Mutating a minibinder against a probable chorismate pyruvate-lyase

The surface covered by the binder ran along the target's N-terminal segment, from a short helix through an extended strand and an acidic loop, and onto neighboring strands. The target was a probable chorismate pyruvate-lyase from Gammaproteobacteria, and the 64-residue minibinder paired its third strand with that segment.

Target sequence: MPSKDFDRYAPSVLEDDNAIATPATDWYRSFSAAALKNPTIHGPLSHWLTLEGSLTRALQLRCREHFHVDILQEGFARPTVEEAHTLGIPVRQNAWIREVCLNGDNTPWVLARTIIPLATLSGRGRRLRNLGRRPLGAYLFSNPQWQRGPFETGLCHRVNRHQPMAARRSRFFSGHHTLLVGEYFLPTLCP

Starting binder: MTLYEKVLDWVAREHGISRDDLSMRMTPGPGAFEVEPILRLRSPDNPGRFRLRRVRYRFEELPD

Co-folded model of the target and the binder:
């Protein structure tokens, strides 16, 4: 512990331009495939990357006091070309994109990025625009109308140590309607 | 007030936010300490939305 009064210390900024956002990510068909490329994901992140149940419930159980959702960005935008190809939609088609932060005990733990194609939004996904601060993954997981597909594992191209190094994503299906949910694990989750 | 609480107040004031909109860890060291606050910033064009930012500060002991 520092041994002197606050007035005896001078602050300086070591890093100031960090935004916590979803980084560019290389996606692999499985955890095992990603781990061959970057074996460090076998560490504490492996628990979260391979979690089969509800991520939201697991995060809530980890909280000592409070779980909450912050909306970072929500609206119509173009997905990346890779995301459009994964969803099977035209690369120039707008989709509803929702990015949130999942927080435990006032600490950011997970960045979630959801992409809902227009066809899905006008059909079986029509209520998904109205979730507000409710966790979308928990809604989808508990709703028998939606089936979760297999997880892909992402290796993130982080530019600083505050950004996620790994992520997971899956498509959800309801008939021919689909959407994509990505979860990017912040370093604060595995200190 | 503890050193941690004074640093928390300083960070909150420096960034113009409430203490409730930041969390931080303090890492001690010889003659210095570091803090890495996570700031929850309101979007200026949509007040129901937040942007997250992390800043790293070093507090060095002043010379006598």
């Amino acid at each position: 512990m520092p041994s002197k009064d606050f007035d005896r210390y001078a602050p300086s900024v070591l890093e100031d331009d960090n935004a916590i956002a979803t980084p560019a990510t290389d996606w692999y068909r499985s955890f095992s495939a990603a781990a061959l490329k970057n074996p460090t994901i076998h560490g504490p992140l492996s628990h979260w990357l391979t979690l089969e149940g509800s991520l939201t419930r697991a995060l809530q159980l980890r909280c000592r006091e409070h779980f909450h959702v912050d909306i970072l960005q929500e609206g119509f935008a173009r997905p990346t070309v890779e995301e459009a190809h994964t969803l099977g939609i035209p690369v120039r088609q707008n989709a509803w994109i929702r990015e949130v932060c999942l927080n435990g005990d006032n600490t950011p733990w997970v960045l979630a990025r959801t992409i809902i194609p227009l066809a899905t939004l006008s059909g079986r996904g029509r209520r998904l625009r109205n979730l507000g601060r409710r966790p979308l993954g928990a809604y989808l997981f508990s709703n028998p109308q939606w089936q979760r597909g297999p997880f892909e594992t992402g290796l993130c191209h982080r530019v600083n140590r505050h950004q996620p190094m790994a992520a997971r994503r899956s498509r959800f299906f309801s008939g021919h309607h689909t959407l994509l949910v990505g979860e990017y694990f912040l370093p604060t989750l595995c200190p | 007030m503890t050193l941690y609480e004074k640093v928390l107040d300083w960070v909150a004031r420096e960034h113009g936010i409430s203490r409730d909109d930041l969390s931080m860890r303090m890492t001690p060291g010889p003659g210095a300490f570091e803090v890495e606050p996570i700031l929850r910033l309101r979007s200026p064009d949509n007040p129901g939305r937040f942007r997250l930012r992390r800043v790293r500060y070093r507090f060095e002991e002043l010379p006598d």

All structures here were computed rather than measured, as was every gain, loss or lack of change. Each mutant was made from and compared with the baseline, the best design up to that point, and mutations were carried forward only when a mutant became the baseline. Mutated positions always belong to the binder.

The first mutant carried E61R, replacing a strand glutamate that lay against target Y9 and formed a salt bridge with target K4. The predicted effect was positive, and this became the baseline. Arginine kept the Y9 contact but lost the salt bridge and sat near the like-charged target R8, so the contacts did not explain the gain.

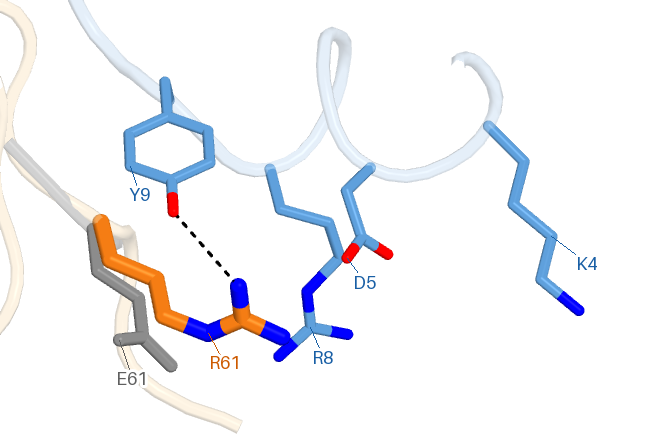
E61R beside target K4, D5, R8 and Y9, with the old side chain gray, the new one orange and target residues blue. Only one of the repeated predictions is pictured each time, with dashes for its possible hydrogen bonds; only those that persist from model to model count as bonds in the text.

K6I was paired with G31S. The helix lysine had rested against target S3 and F6, while the loop glycine only grazed target Y9. This mutant was predicted to bind more weakly. Both replacements kept those contacts, and although the binder's E34 lost touch with target L14, the cause was unclear.

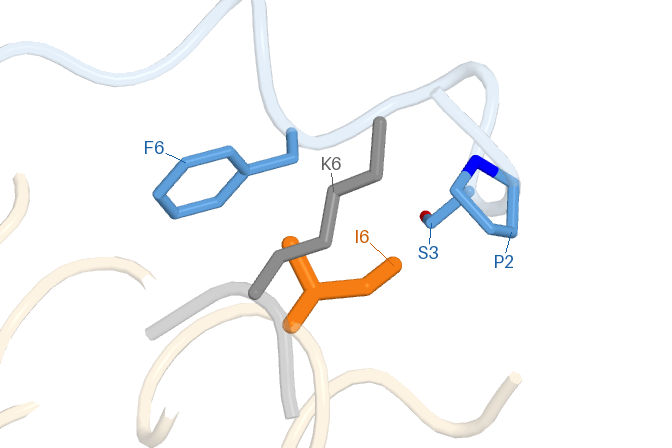
K6I near target P2, S3 and F6.

F50Y and F59M altered two phenylalanines of the third strand. F50 had contacted target D70 and the backbone of I71, and F59 had nestled among target F6, Y9 and P11. The predicted effect was negative. The same partners remained, but flexible methionine may have fitted the cluster of rings less well, or tyrosine's hydroxyl may have been unwelcome.

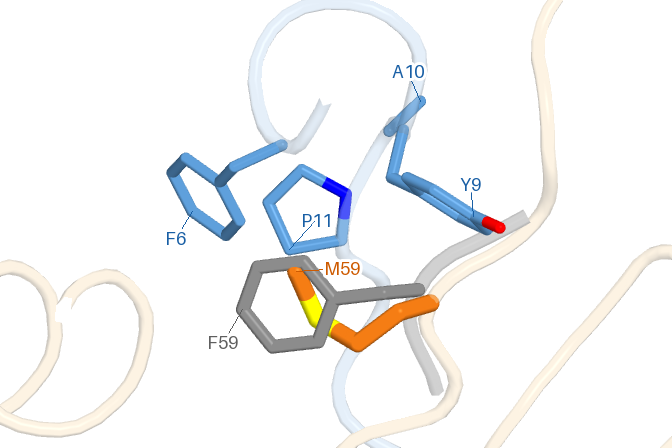
F59M among target F6, Y9, A10 and P11.

E34I and D64Q removed two acids, one lying against target L14 and the other ion-paired with target R8. Weaker binding was predicted. Isoleucine hardly reached L14 and neutral glutamine found no stable partner, so either lost contact could have been responsible.

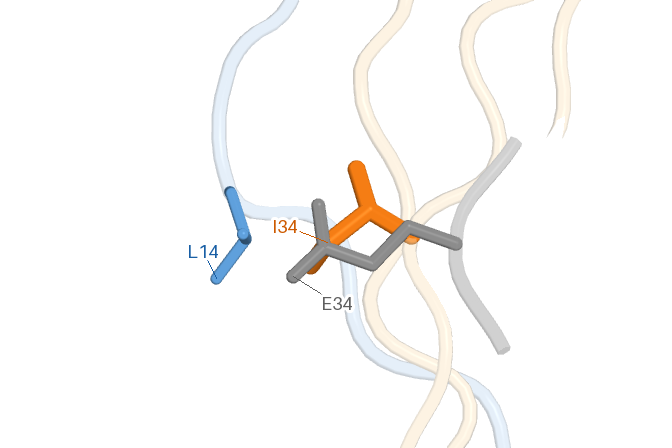
E34I beside target L14.

Next came R53K with V55I. The arginine had formed a salt bridge with target D16 and touched N18, while the valine brushed target E15 and D16. The pair had a negative predicted effect. Lysine kept the bridge and added target D17, and isoleucine stayed peripheral, leaving no evident explanation.

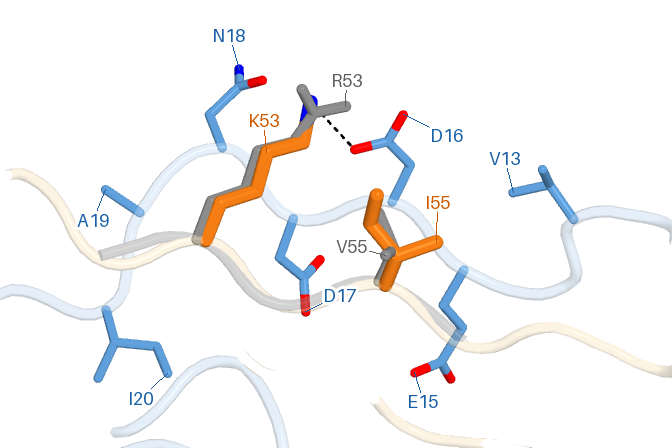
R53K and V55I along target V13 to I20.

I38W was combined with L62K. The second-strand isoleucine had touched target I20, and the leucine in the tail had lain against target R8 and A10, pairing with the R8 backbone. This mutant was predicted to bind more tightly and became the baseline. Tryptophan spanned target I20, P108 and T188, while lysine added contact with target Y9 and a hydrogen bond to the D7 backbone. Broader nonpolar coverage and the new bond could both have helped.

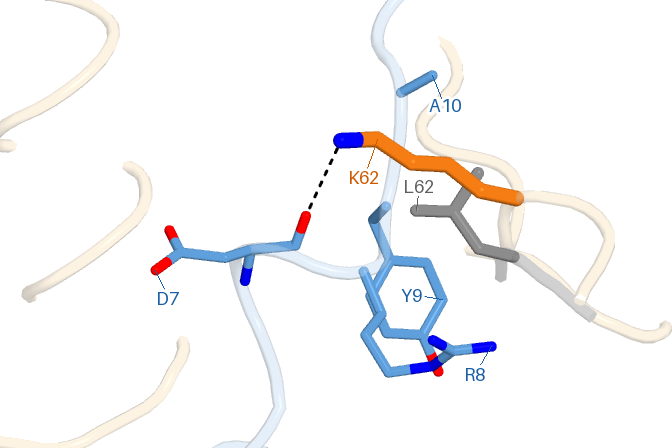
L62K beside target D7 to A10, with the old binder laid onto the new pose.

R58T changed a residue that paired with the backbone of target S12 and leaned on L14. The predicted effect was negative. Threonine retained both interactions, but its short side chain probably covered the leucine less fully than arginine's long hydrocarbon stem.

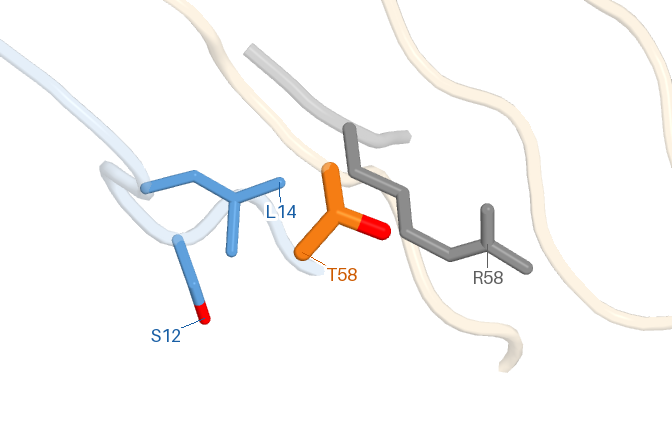
R58T near target S12 and L14.

L52M and R53H changed adjacent strand positions. The leucine had paired with the backbone of target I20 and packed against L72, C101 and P108, and the arginine had bridged to target D16. Predicted binding was essentially unchanged, so the baseline stayed. Methionine traded P108 for side-chain contact with I20, while histidine hydrogen-bonded to target D17 and touched A19. Either both changes mattered little or their effects cancelled.

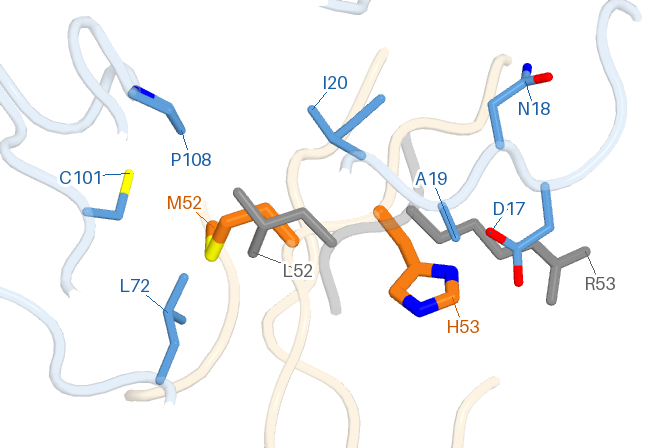
L52M and R53H with target D17 to I20, L72, C101 and P108.

F50W came with D64L. In this baseline the phenylalanine paired with and rested on target L72, and the aspartate still bridged to target R8. The mutant was predicted to bind more weakly. Tryptophan shifted its backbone bond to target I71 and left L72, and leucine made no lasting contact. Excess bulk or the missing charge may have been the cost.

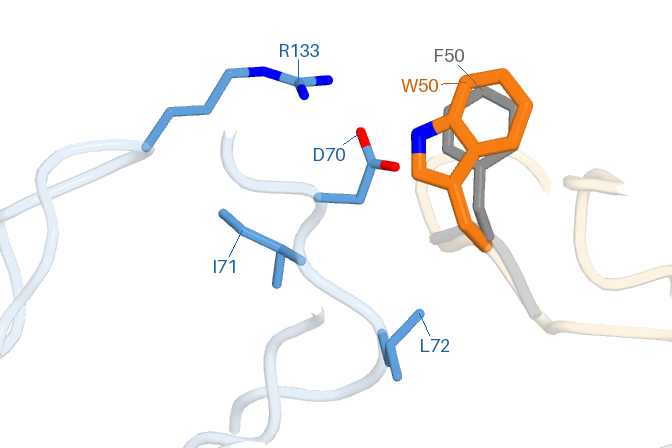
F50W near target D70, I71, L72 and R133, with the old binder laid onto the new pose.

Y57F and F59L replaced a tyrosine lying on target V13 and the phenylalanine among target F6, Y9 and P11. The predicted effect was strongly negative. Both sites kept their partners, and F57 also reached P11. Leucine may have lacked the flat face suited to those rings, though the lost hydroxyl at 57 could also have mattered.

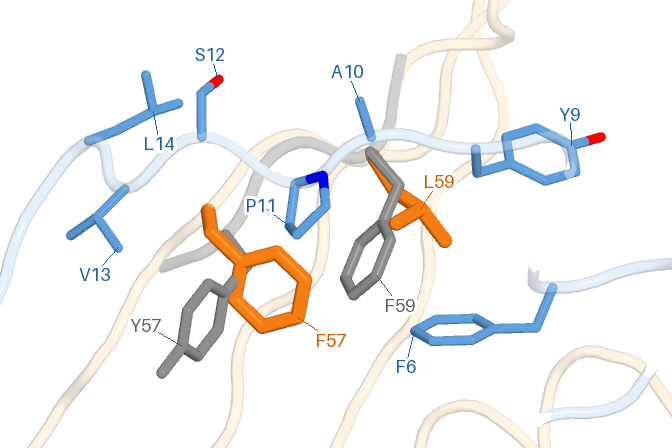
Y57F and F59L along target F6 and Y9 to L14, with the old binder laid onto the new pose.

E34D and L52A shortened the glutamate on target L14 and the leucine against target L72, C101 and P108. Much weaker binding was predicted. The complex could not be modelled reliably, so new contacts were unknown, but alanine would plausibly leave that hydrophobic patch unfilled.

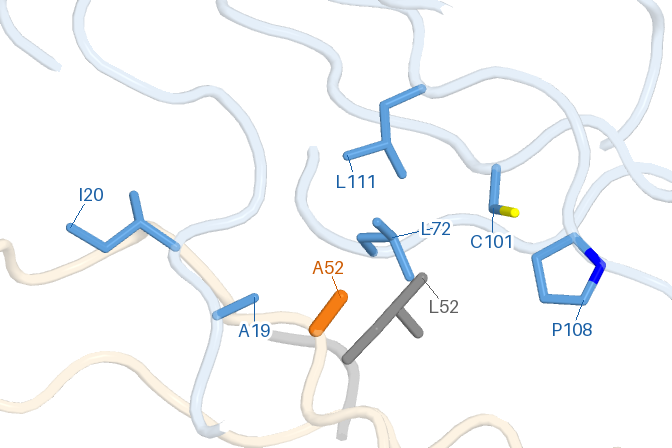
L52A with target I20, L72, C101, P108 and L111.

R51N and V55A changed an arginine resting on target A19 and a valine skimming target V13, E15 and D16. The predicted effect was large and negative. Asparagine still touched A19, and alanine lost only a marginal V13 contact. Both favor strands less than the residues they replaced, so the binder's pairing edge may have been destabilized.

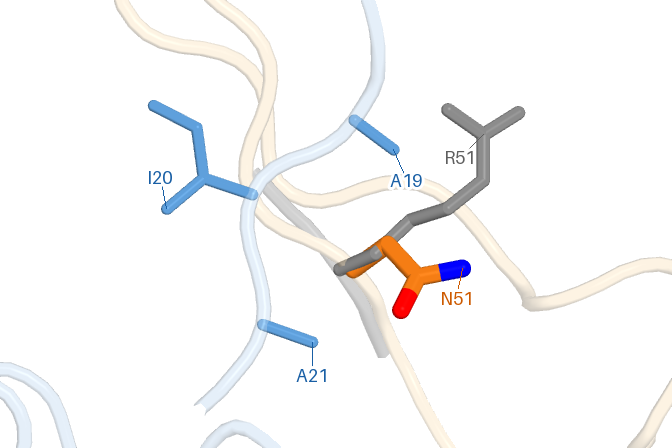
R51N beside target A19, I20 and A21.

R56F accompanied F59Y. The arginine had run along target L14 and E15, forming a salt bridge with E15, and F59 had occupied the target's F6, Y9 and P11 cluster. This mutant was predicted to bind more weakly. F56 kept the backbone pairing and reached target R161 but could not form the bridge, a plausible cost. Tyrosine kept the same neighbors, and its share was unresolved.

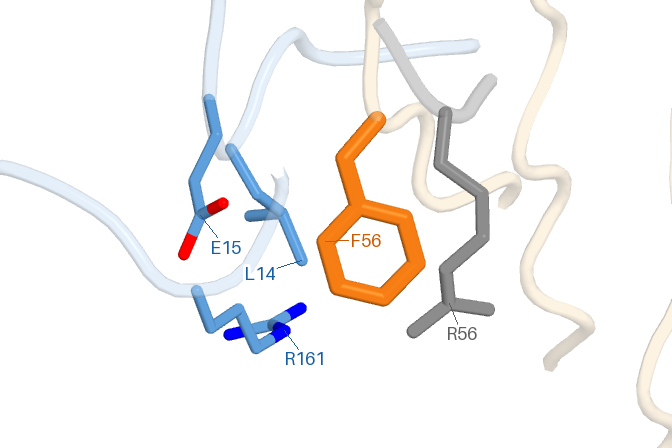
R56F near target L14, E15 and R161.

L52M was then made alone, again replacing the leucine against target L72, C101 and P108. The predicted effect was strongly negative. Methionine touched target I20 and L72 but neither C101 nor P108, suggesting that branched leucine fitted the patch better. By inference, R53H had offset this penalty in the earlier double mutant.

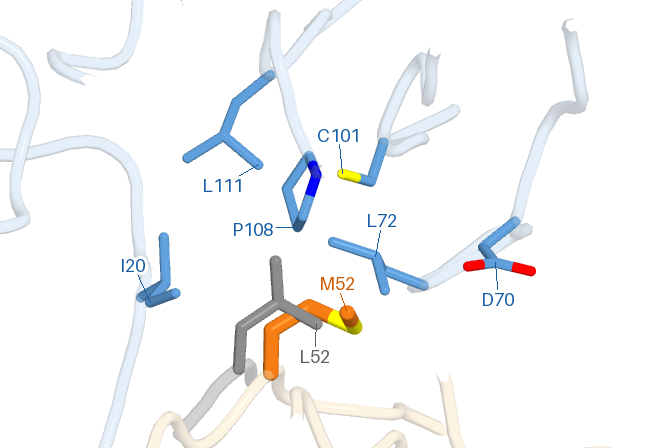
L52M with target I20, L72, C101, P108 and L111.

W38F changed the tryptophan spanning target I20, P108 and T188. The mutant was predicted to bind far more weakly. Phenylalanine kept P108 and T188 and exchanged I20 for target T107. A single ring probably covered too little of this surface.

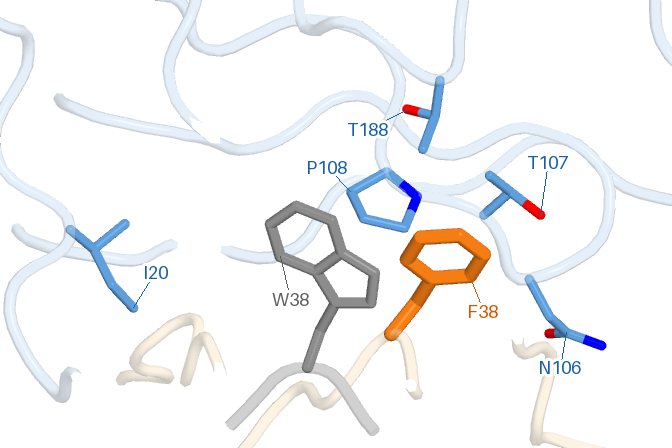
W38F near target I20, T107, P108 and T188.

S23N was paired with R54A. The first-strand serine had touched target N106, while the arginine had bridged to target E15 and D17 and lain against H162. The predicted effect was positive, making this the baseline. Asparagine added hydrogen bonds to target H68 and D70, and the binder's M24 paired with the N106 backbone. Alanine gave up the salt bridges but touched target I20 and H162 and paired with the D17 and N18 backbone. The strands may have settled closer together, though neither mutation could be credited alone.

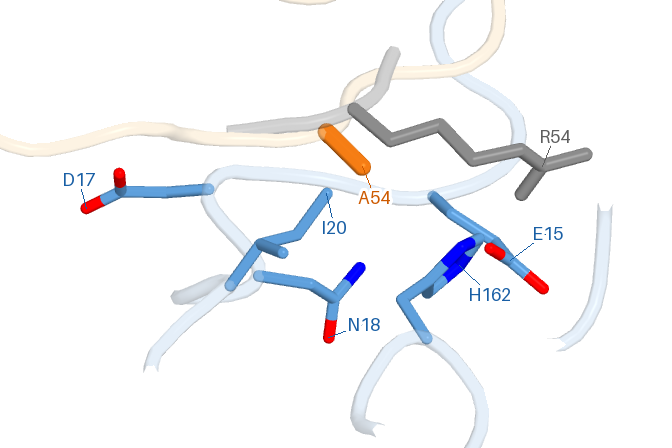
R54A among target E15, D17, N18, I20 and H162.

K6Q came with D45G. The lysine had hydrogen-bonded to the backbone of target S3 and rested on F6, whereas the loop aspartate had no consistent partner. Predicted binding was much weaker. No dependable pose emerged, so a disturbed helix contact and a loosened binder loop both remained possible causes.

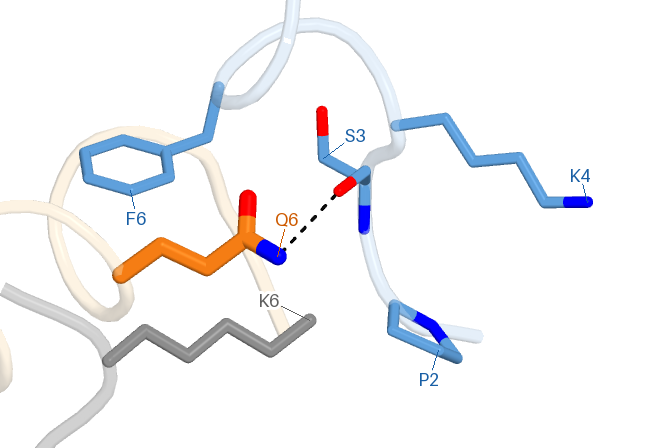
K6Q near target P2, S3, K4 and F6.

F59R and R61K replaced the phenylalanine among target F6, Y9 and P11 and an arginine that by now bridged to target D5 and hydrogen-bonded to Y9. The predicted effect was strongly negative. The binder could not be placed with confidence. A charge in the nonpolar cluster was a likely problem, although lysine may also have failed to reproduce arginine's bonds.

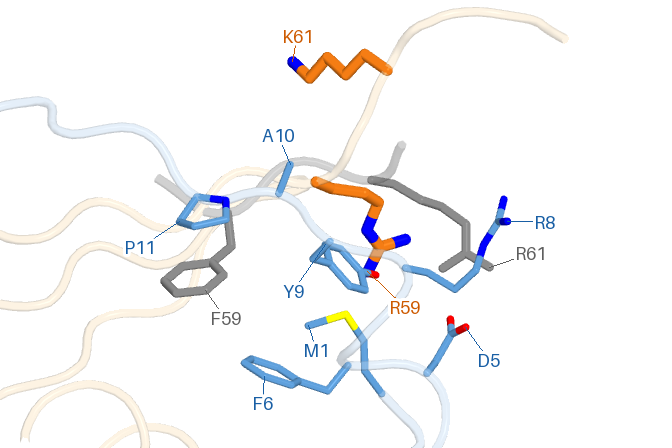
F59R and R61K near target D5, F6, R8, Y9 and P11, with the mutant laid onto the earlier design's pose.

The best design overall carried S23N, I38W, R54A, E61R and L62K. It was predicted to bind far more tightly than the starting binder, with a confidently modelled interface.

Final binder: MTLYEKVLDWVAREHGISRDDLNMRMTPGPGAFEVEPWLRLRSPDNPGRFRLRAVRYRFERKPD

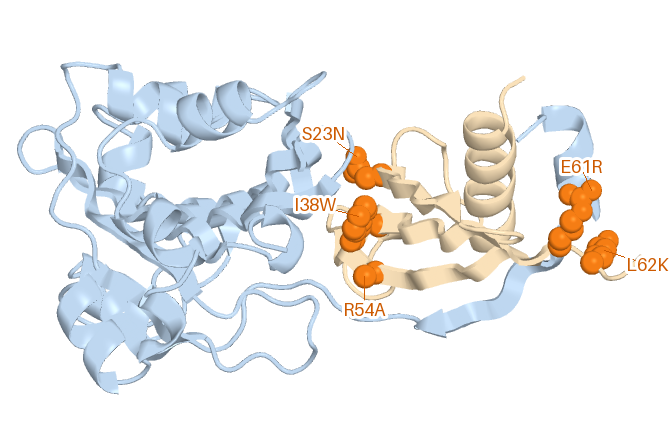
The final complex, with the target pale blue, the binder pale orange and the side chains that differ from the start as orange spheres.

For this target, the predictions favored a long binder strand paired with the N-terminal backbone and supported by well-fitted nonpolar side chains. Single mutations gave the clearest preferences: leucine at 52 near target I20 and C101, tryptophan at 38 over target P108 and T188, and arginine over threonine at 58 and over glutamate at 61. Phenylalanine at 59 also appeared important against target F6, Y9 and P11, although it was only ever changed alongside another residue.

Paired mutations more tentatively favored hydrogen-bonding N23 beside target H68 and D70, small A54 beside target I20, K62 at the backbone of target D7, and the salt bridges from R56 to target E15 and from D64 to target R8. The predictions argued against shrinking the side chains at 38 and 52, placing a charge at 59, introducing poor strand formers along the pairing edge, and assuming that a similar residue would serve equally well.